# Shaping a minibinder against FliW

A phenylalanine on a surface loop of FliW, a flagellar assembly factor from a Bacillota bacterium, sits among hydrophobic side chains beneath the second helix of a 70-residue minibinder. Nearby, the binder's first helix meets an acidic loop, and its first strand runs beside the target's C-terminal strand.

Target sequence: MKIATKFFDVIEVDEKEFINFNHGIPGFEDFHQYIIKRYKDQSPFLVMQSIEKADLAFILIEMEQIVPGYSIDLDDSIVAELQLNKPEEAIVRVIVTLPEDVSKATVDLAAPIVINFKTGLAKQIILNNPMYSLKHPLFATENAKEAACTVIP

Starting binder: SLLAALKAGPRDGAVTITVRRAMADLAEMLVIQNREALERLNGATITVRQERDPDDPNRFRVTFRYRPLQ

Nothing here is measured in a laboratory: the structures are predicted, and each effect is judged from the modelled interface. Every variant alters the binder and is compared with the reference, the best design up to that point.

## Helix 2 and the amino terminus

What does R21E+L26I do? In helix 2, Arg21 lies against the target's Gln42 and Pro44, while Leu26 nestles among its Phe45, Ile59, Leu98, Val102 and Phe139. Computed binding goes down sharply. Glu21 finds no lasting partner, and Ile26 trades Ile59 for the target's Leu138. Lost arginine packing or a poorer fit of the branched isoleucine could each be responsible.

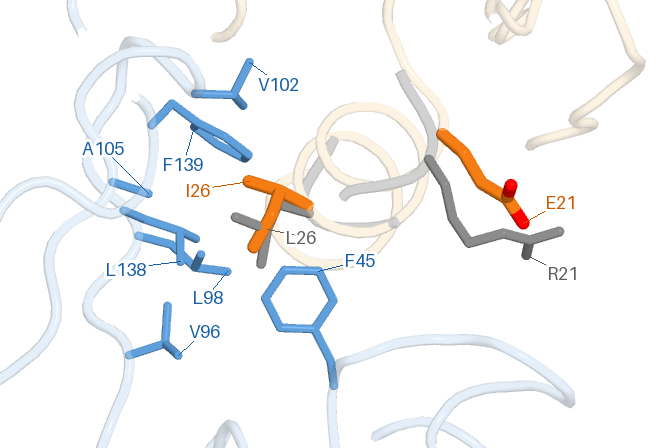
L26I and R21E near the target's Phe45, Leu98, Val102 and Phe139, with old side chains gray, new ones orange and target residues blue. These views use one predicted model apiece and draw its polar contacts as dashes; the text counts only contacts that most of the models share.

How does S1R+G13V fare? Ser1 only grazes the target's Glu100, and Gly13, in strand 1, grazes its Ile152. Predicted binding is greatly reduced, even though Arg1 forms a salt bridge with the target's Asp101 and Val13 meets its Val151. These contacts do not explain the loss. Valine may restrict a backbone that needs glycine's freedom.

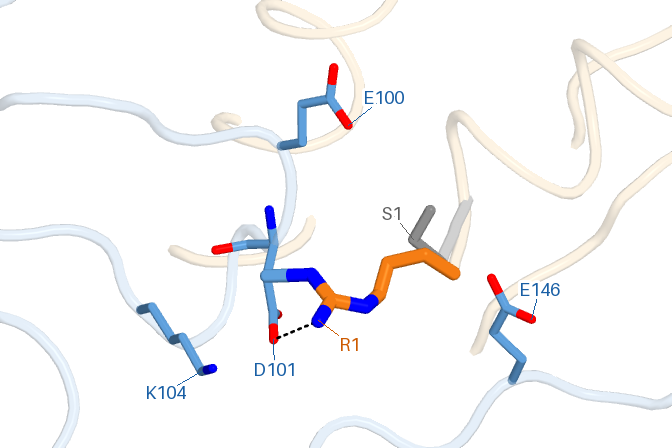
S1R beside the target's Glu100, Asp101, Lys104 and Glu146.

What follows from M23L+Q33A, both in helix 2? Met23 touches the target's Val102, Ser103 and Phe139, while Gln33 hydrogen-bonds to its Lys6 and leans on Phe7. Predicted binding is essentially unchanged. Leu23 keeps the same partners, as suits a similar hydrophobic side chain. Ala33 gives up the hydrogen bond, which appears dispensable.

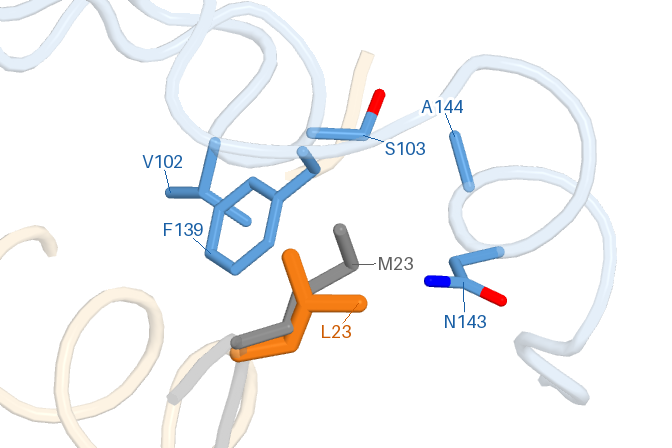
M23L with the target's Val102, Ser103 and Phe139.

What about I32L+R52Q? Ile32 in helix 2 rests against the target's Phe7, and Arg52 in strand 2 has no regular partner on FliW. Computed binding holds level. Leu32 still covers the aromatic ring and Gln52 stays out of contact, suggesting that either hydrophobic shape serves at position 32.

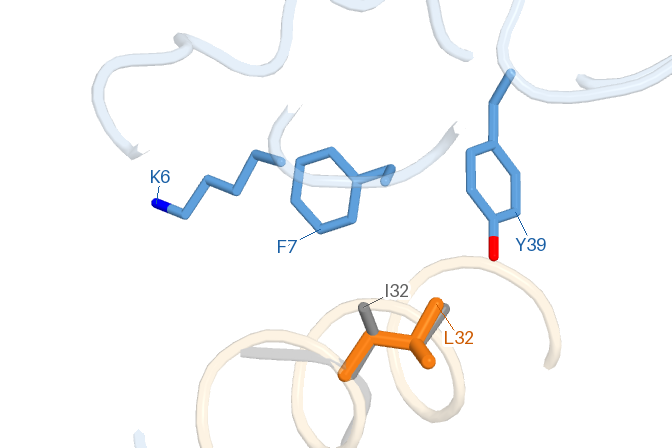
I32L near the target's Lys6, Phe7 and Tyr39.

## Helix 1, the strands and the hydrophobic patch

Where does K7R+T16V lead? Lys7 in helix 1 brushes the target's Glu100, and Thr16 in strand 1 skims its Ala148, Cys149, Thr150 and Ile152. Computed binding goes up, and this variant becomes the reference. Arg7 forms a salt bridge with Glu100. Val16 settles against Ile152, and its backbone hydrogen-bonds to Thr150. Arginine's broad charged tip and valine's strand-friendly, nonpolar shape are both plausible contributors, but their effects cannot be separated.

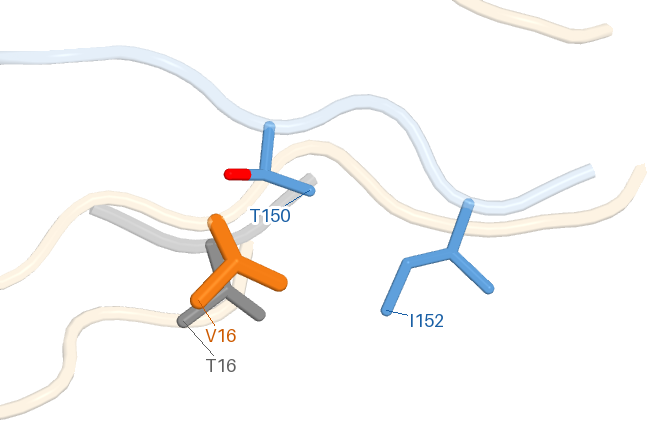
T16V alongside the target's Thr150 and Ile152.

Does T18R+Q50V make a difference? Thr18 in strand 1 has no stable contact with FliW, and Gln50 in strand 2 just reaches the target's Lys40. Predicted binding stays about the same. Arg18 only brushes the target's Glu146, Ala148 and Thr150, and Val50 remains marginal, so both probably lie too far out to matter.

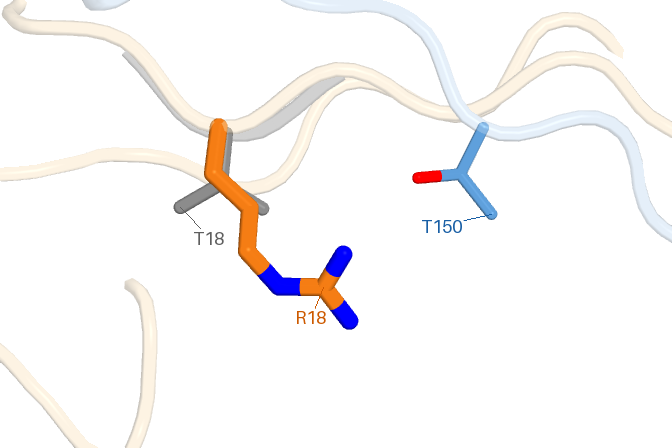
T18R near the target's Thr150.

What happens with A14S+M29D? Ala14 in strand 1 shares a backbone hydrogen bond with the target's Ile152, and Met29 in helix 2 lies among its Phe7, Tyr39, Phe45 and Ile59. Predicted binding is severely reduced, and the binder can no longer be placed reliably, so new contacts cannot be read. Burying aspartate's charge among hydrophobic residues is the likelier cause, since serine can still make a backbone bond, though neither substitution is tested alone.

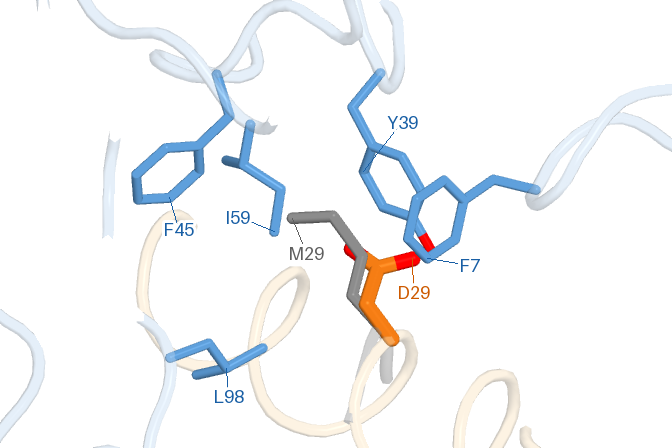
M29D laid onto the reference's pose, among the target's Phe7, Tyr39, Phe45, Ile59 and Leu98.

And A5V+V48I? Ala5 in helix 1 touches the target's Cys149, while Val48 in strand 2 has no consistent contact with FliW. Predicted binding is improved, making this the new reference. Val5 keeps Cys149 as its partner and Ile48 stays off the interface. Elsewhere, the binder's Leu26 regains a lapsed contact with the target's Ile59, and its Glu28 packs less against the target's Tyr39. The larger side chains may cover Cys149 better or firm up the binder's fold, but the contacts give no clear answer.

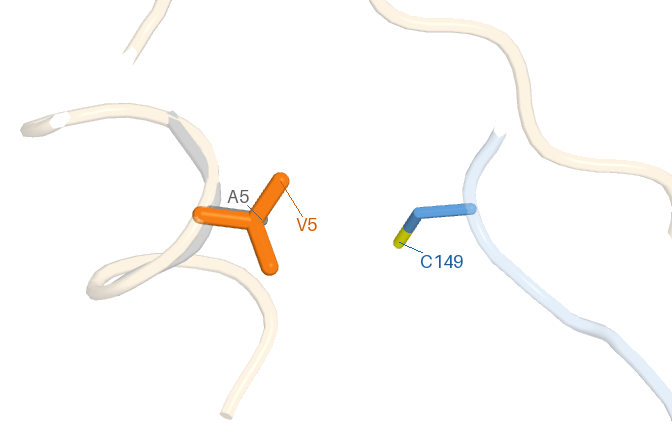
A5V next to the target's Cys149.

## Positions near the target's Glu146

How does the design respond to T18R+R59L? Thr18 now grazes the target's Glu146 and Ala147, and Arg59, in a binder loop, also grazes Glu146. Computed binding hardly moves, although Arg18 merely skims the target's Ala148 and Leu59 loses touch with FliW. The binder's Leu26 also slips from the target's Ile59, apparently at little cost.

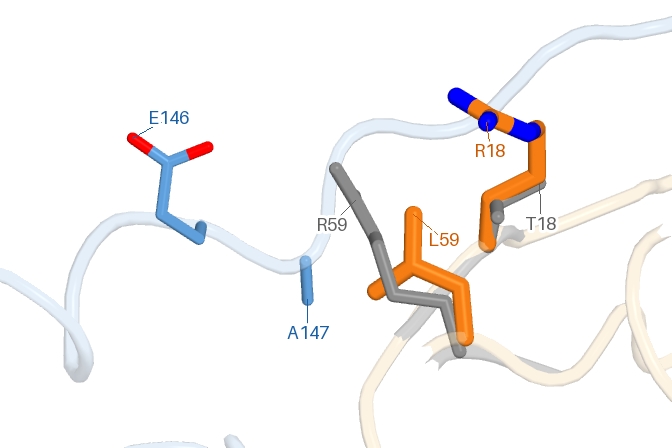
T18R and R59L near the target's Glu146 and Ala147.

What if the pair is R59L+Y66F? Arg59 has its faint contact with the target's Glu146, and Tyr66 in strand 3 has no dependable one. Again, predicted binding is unchanged. Neither new side chain engages FliW, which suggests that arginine's charge and tyrosine's hydroxyl contribute little here.

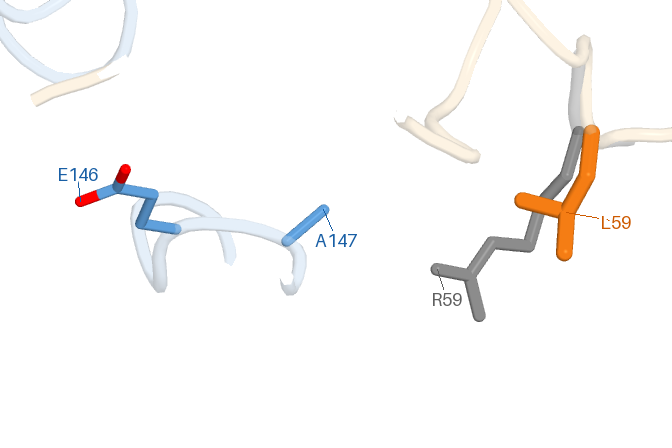
R59L near the target's Glu146 and Ala147.

## The acidic loop and the flanks of the site

What comes of L3R+D12L? Leu3 in helix 1 lies against the target's Glu100, and the loop residue Asp12 lightly touches its Pro153. Computed binding goes down steeply. Arg3 does form a salt bridge with Glu100, and Leu12 still just reaches Pro153, but the binder's Ser1 loses the target's Glu100 and Asp101. Arginine may displace the amino terminus, or removing aspartate may upset the turn before strand 1.

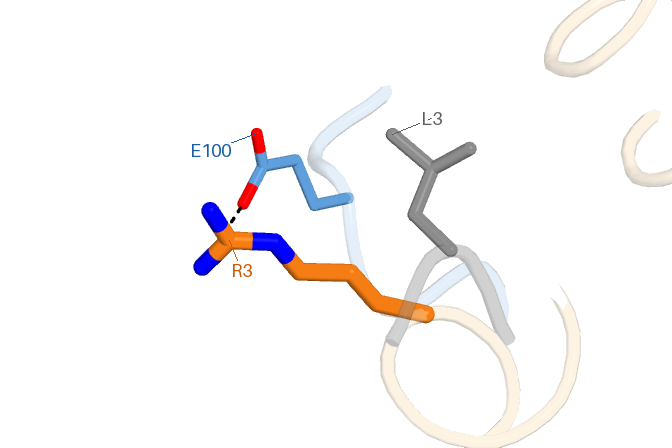
L3R beside the target's Glu100.

What is the effect of L2Y+L26M? Leu2 in helix 1 skims the target's Glu100, Val102 and Cys149, and Leu26 occupies the hydrophobic patch. Predicted binding is reduced. Tyr2 presses against Val102, Glu146 and Cys149 and hydrogen-bonds to the backbone of Ala147, all on the target. Met26 loses the target's Ile59 and gains Ala105 and Leu138. Leucine's shape may suit one or both sites better, but the Ile59 contact is a weak explanation, since it also disappears in neutral variants.

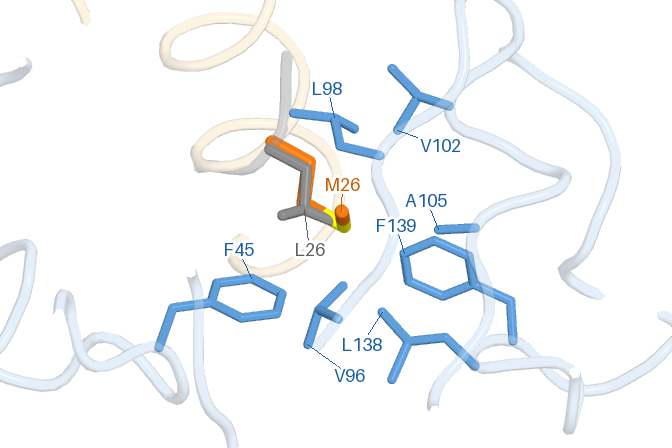
L26M among the target's Phe45, Leu98, Val102, Ala105, Leu138 and Phe139.

Does T18R+N58T shift anything? Thr18 sits at the fringe of the target's Glu146 and Ala147, and the loop residue Asn58 has no persistent contact. There is no appreciable change in computed binding. Neither Arg18 nor Thr58 holds on to FliW, consistent with both being peripheral.

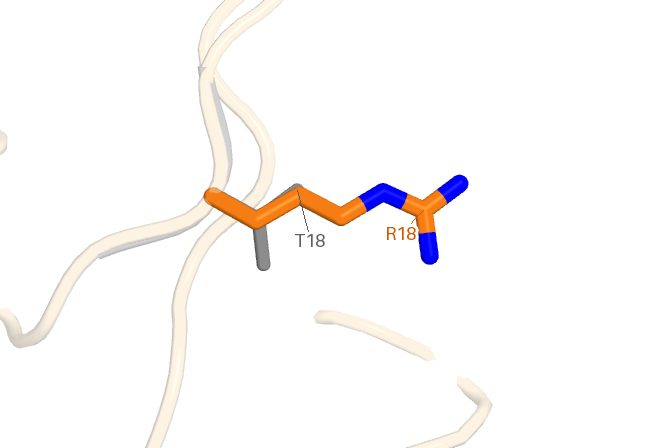
T18R, with no target residue close enough to be drawn.

## The strand pairing and the interface rim

How does G13M+V16H compare? Gly13 brushes the target's Ile152 and Pro153, while Val16 rests on Ile152 and pairs its backbone with Thr150. Computed binding goes down. His16 preserves that pairing, and Met13 contacts the target's Val151 and Ile152. However, the binder's Pro10 loses Val151 and its Ser1 leaves the acidic loop. Both replacements of Gly13 accompany losses, hinting that a side chain disturbs this corner, although histidine may share the blame.

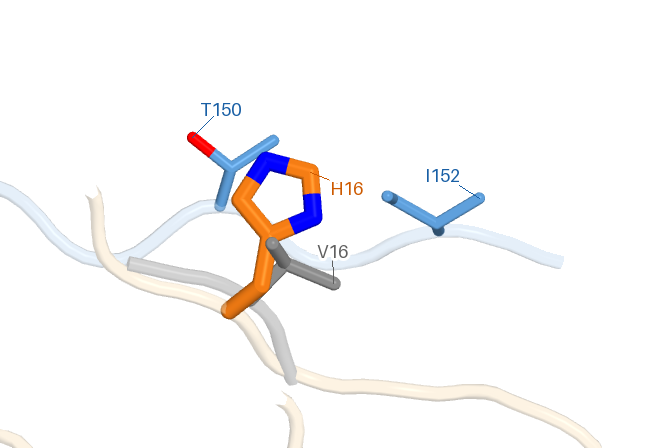
V16H alongside the target's Thr150 and Ile152.

What does L2H+R20H bring? Leu2 has light contacts with the target's Glu100, Val102 and Cys149, and the loop residue Arg20 grazes its Asn143 and Glu146. Predicted binding is reduced. His2 hydrogen-bonds to the target's Asp101 and to the backbones of Glu100 and Val102, while His20 stays marginal. Meanwhile, the binder's Arg21 comes away from the target's Gln42 and Pro44. Like tyrosine, histidine at position 2 may gain local contacts at the expense of the overall fit, though neither is tested alone.

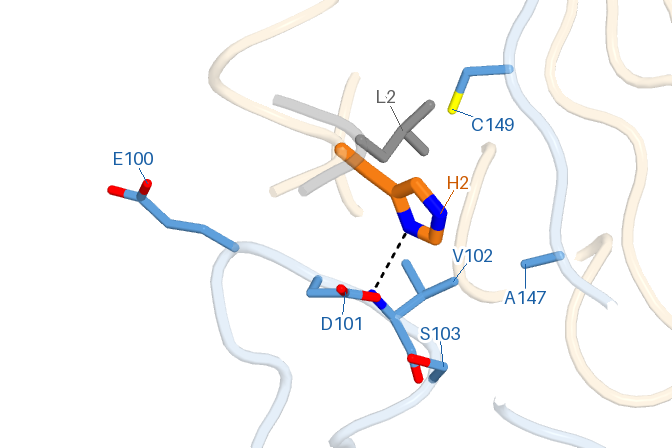
L2H among the target's Glu100, Asp101, Val102 and Cys149.

How does T18R+Q33A turn out? Thr18 lies near the target's Glu146 and Ala147, and Gln33 touches its Phe7 and hydrogen-bonds to Lys6. Predicted binding is effectively unchanged. Arg18 brushes the target's Thr150, and Ala33 only just reaches Lys6. The glutamine's bond again seems expendable, perhaps because water can replace it at the rim.

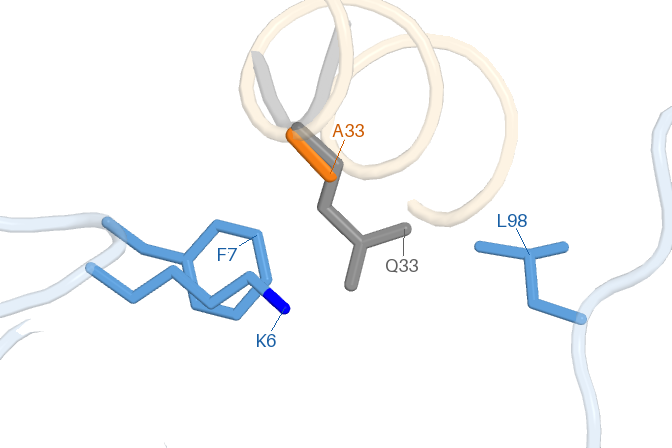
Q33A near the target's Lys6, Phe7 and Leu98.

What does G9A+N42H do? Neither Gly9, in the loop after helix 1, nor Asn42, in helix 2, is in regular contact with FliW. Computed binding remains much the same. Ala9 grazes the target's Val151 as the binder's Pro10 lets go of it, and His42 finds no partner. This loop seems to tolerate a small rearrangement.

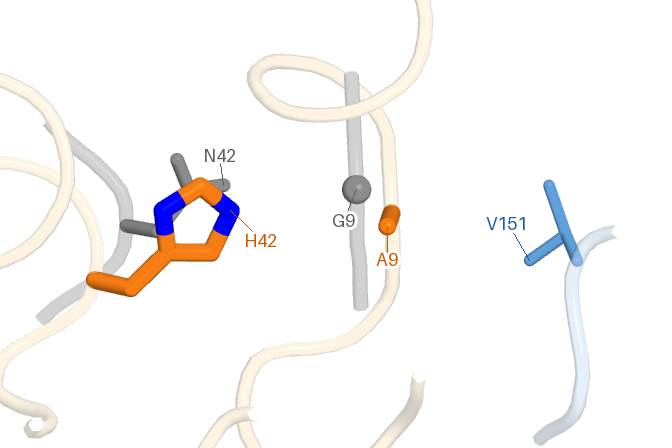
G9A and N42H, with the target's Val151.

## The whole interface

The best design overall carries A5V+K7R+T16V+V48I. Its predicted binding is improved over the start, and its interface is modelled with confidence.

Final binder: SLLAVLRAGPRDGAVVITVRRAMADLAEMLVIQNREALERLNGATITIRQERDPDDPNRFRVTFRYRPLQ

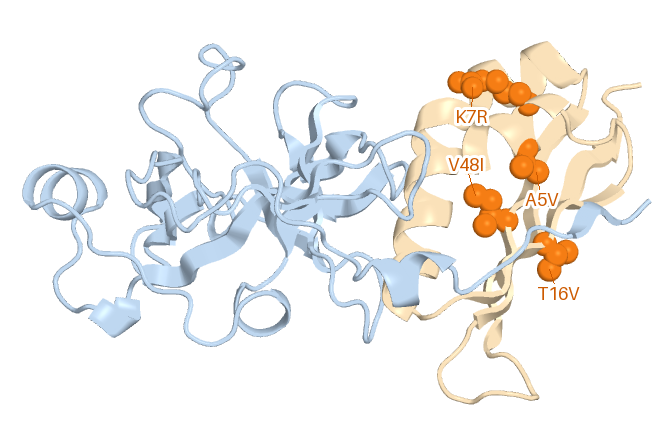
The final complex, with the target pale blue, the binder pale orange and side chains that differ from the start as orange spheres.

Because substitutions come in pairs, preferences at single positions remain inferences. The predictions favor a hydrophobic face on helix 2, with Leu26 and Met29 over the target's Phe45 and Ile59, supported by Ala22 and Leu30. Methionine or leucine serves at position 23, and isoleucine or leucine at 32. Around this face, they favor keeping Arg21 against the target's Gln42 and Pro44, with Asp25 and Glu28 bonding to its Ser43, Tyr39 and Lys40.

They also favor pairing strand 1 with the target's Thr150 and Ile152 through the backbones of Val16 and Ala14. In helix 1, Val5 covers the target's Cys149 and Arg7 meets its Glu100, while Ile48 sits away from the interface. Binder positions 18, 33 and 59 look permissive.

The predictions disfavor variants that put a charge at position 29, replace Leu26, Leu2 or Leu3, introduce an acid at 21, or add bulk at Gly13. Extra salt bridges and hydrogen bonds near the amino terminus do not by themselves secure better computed binding.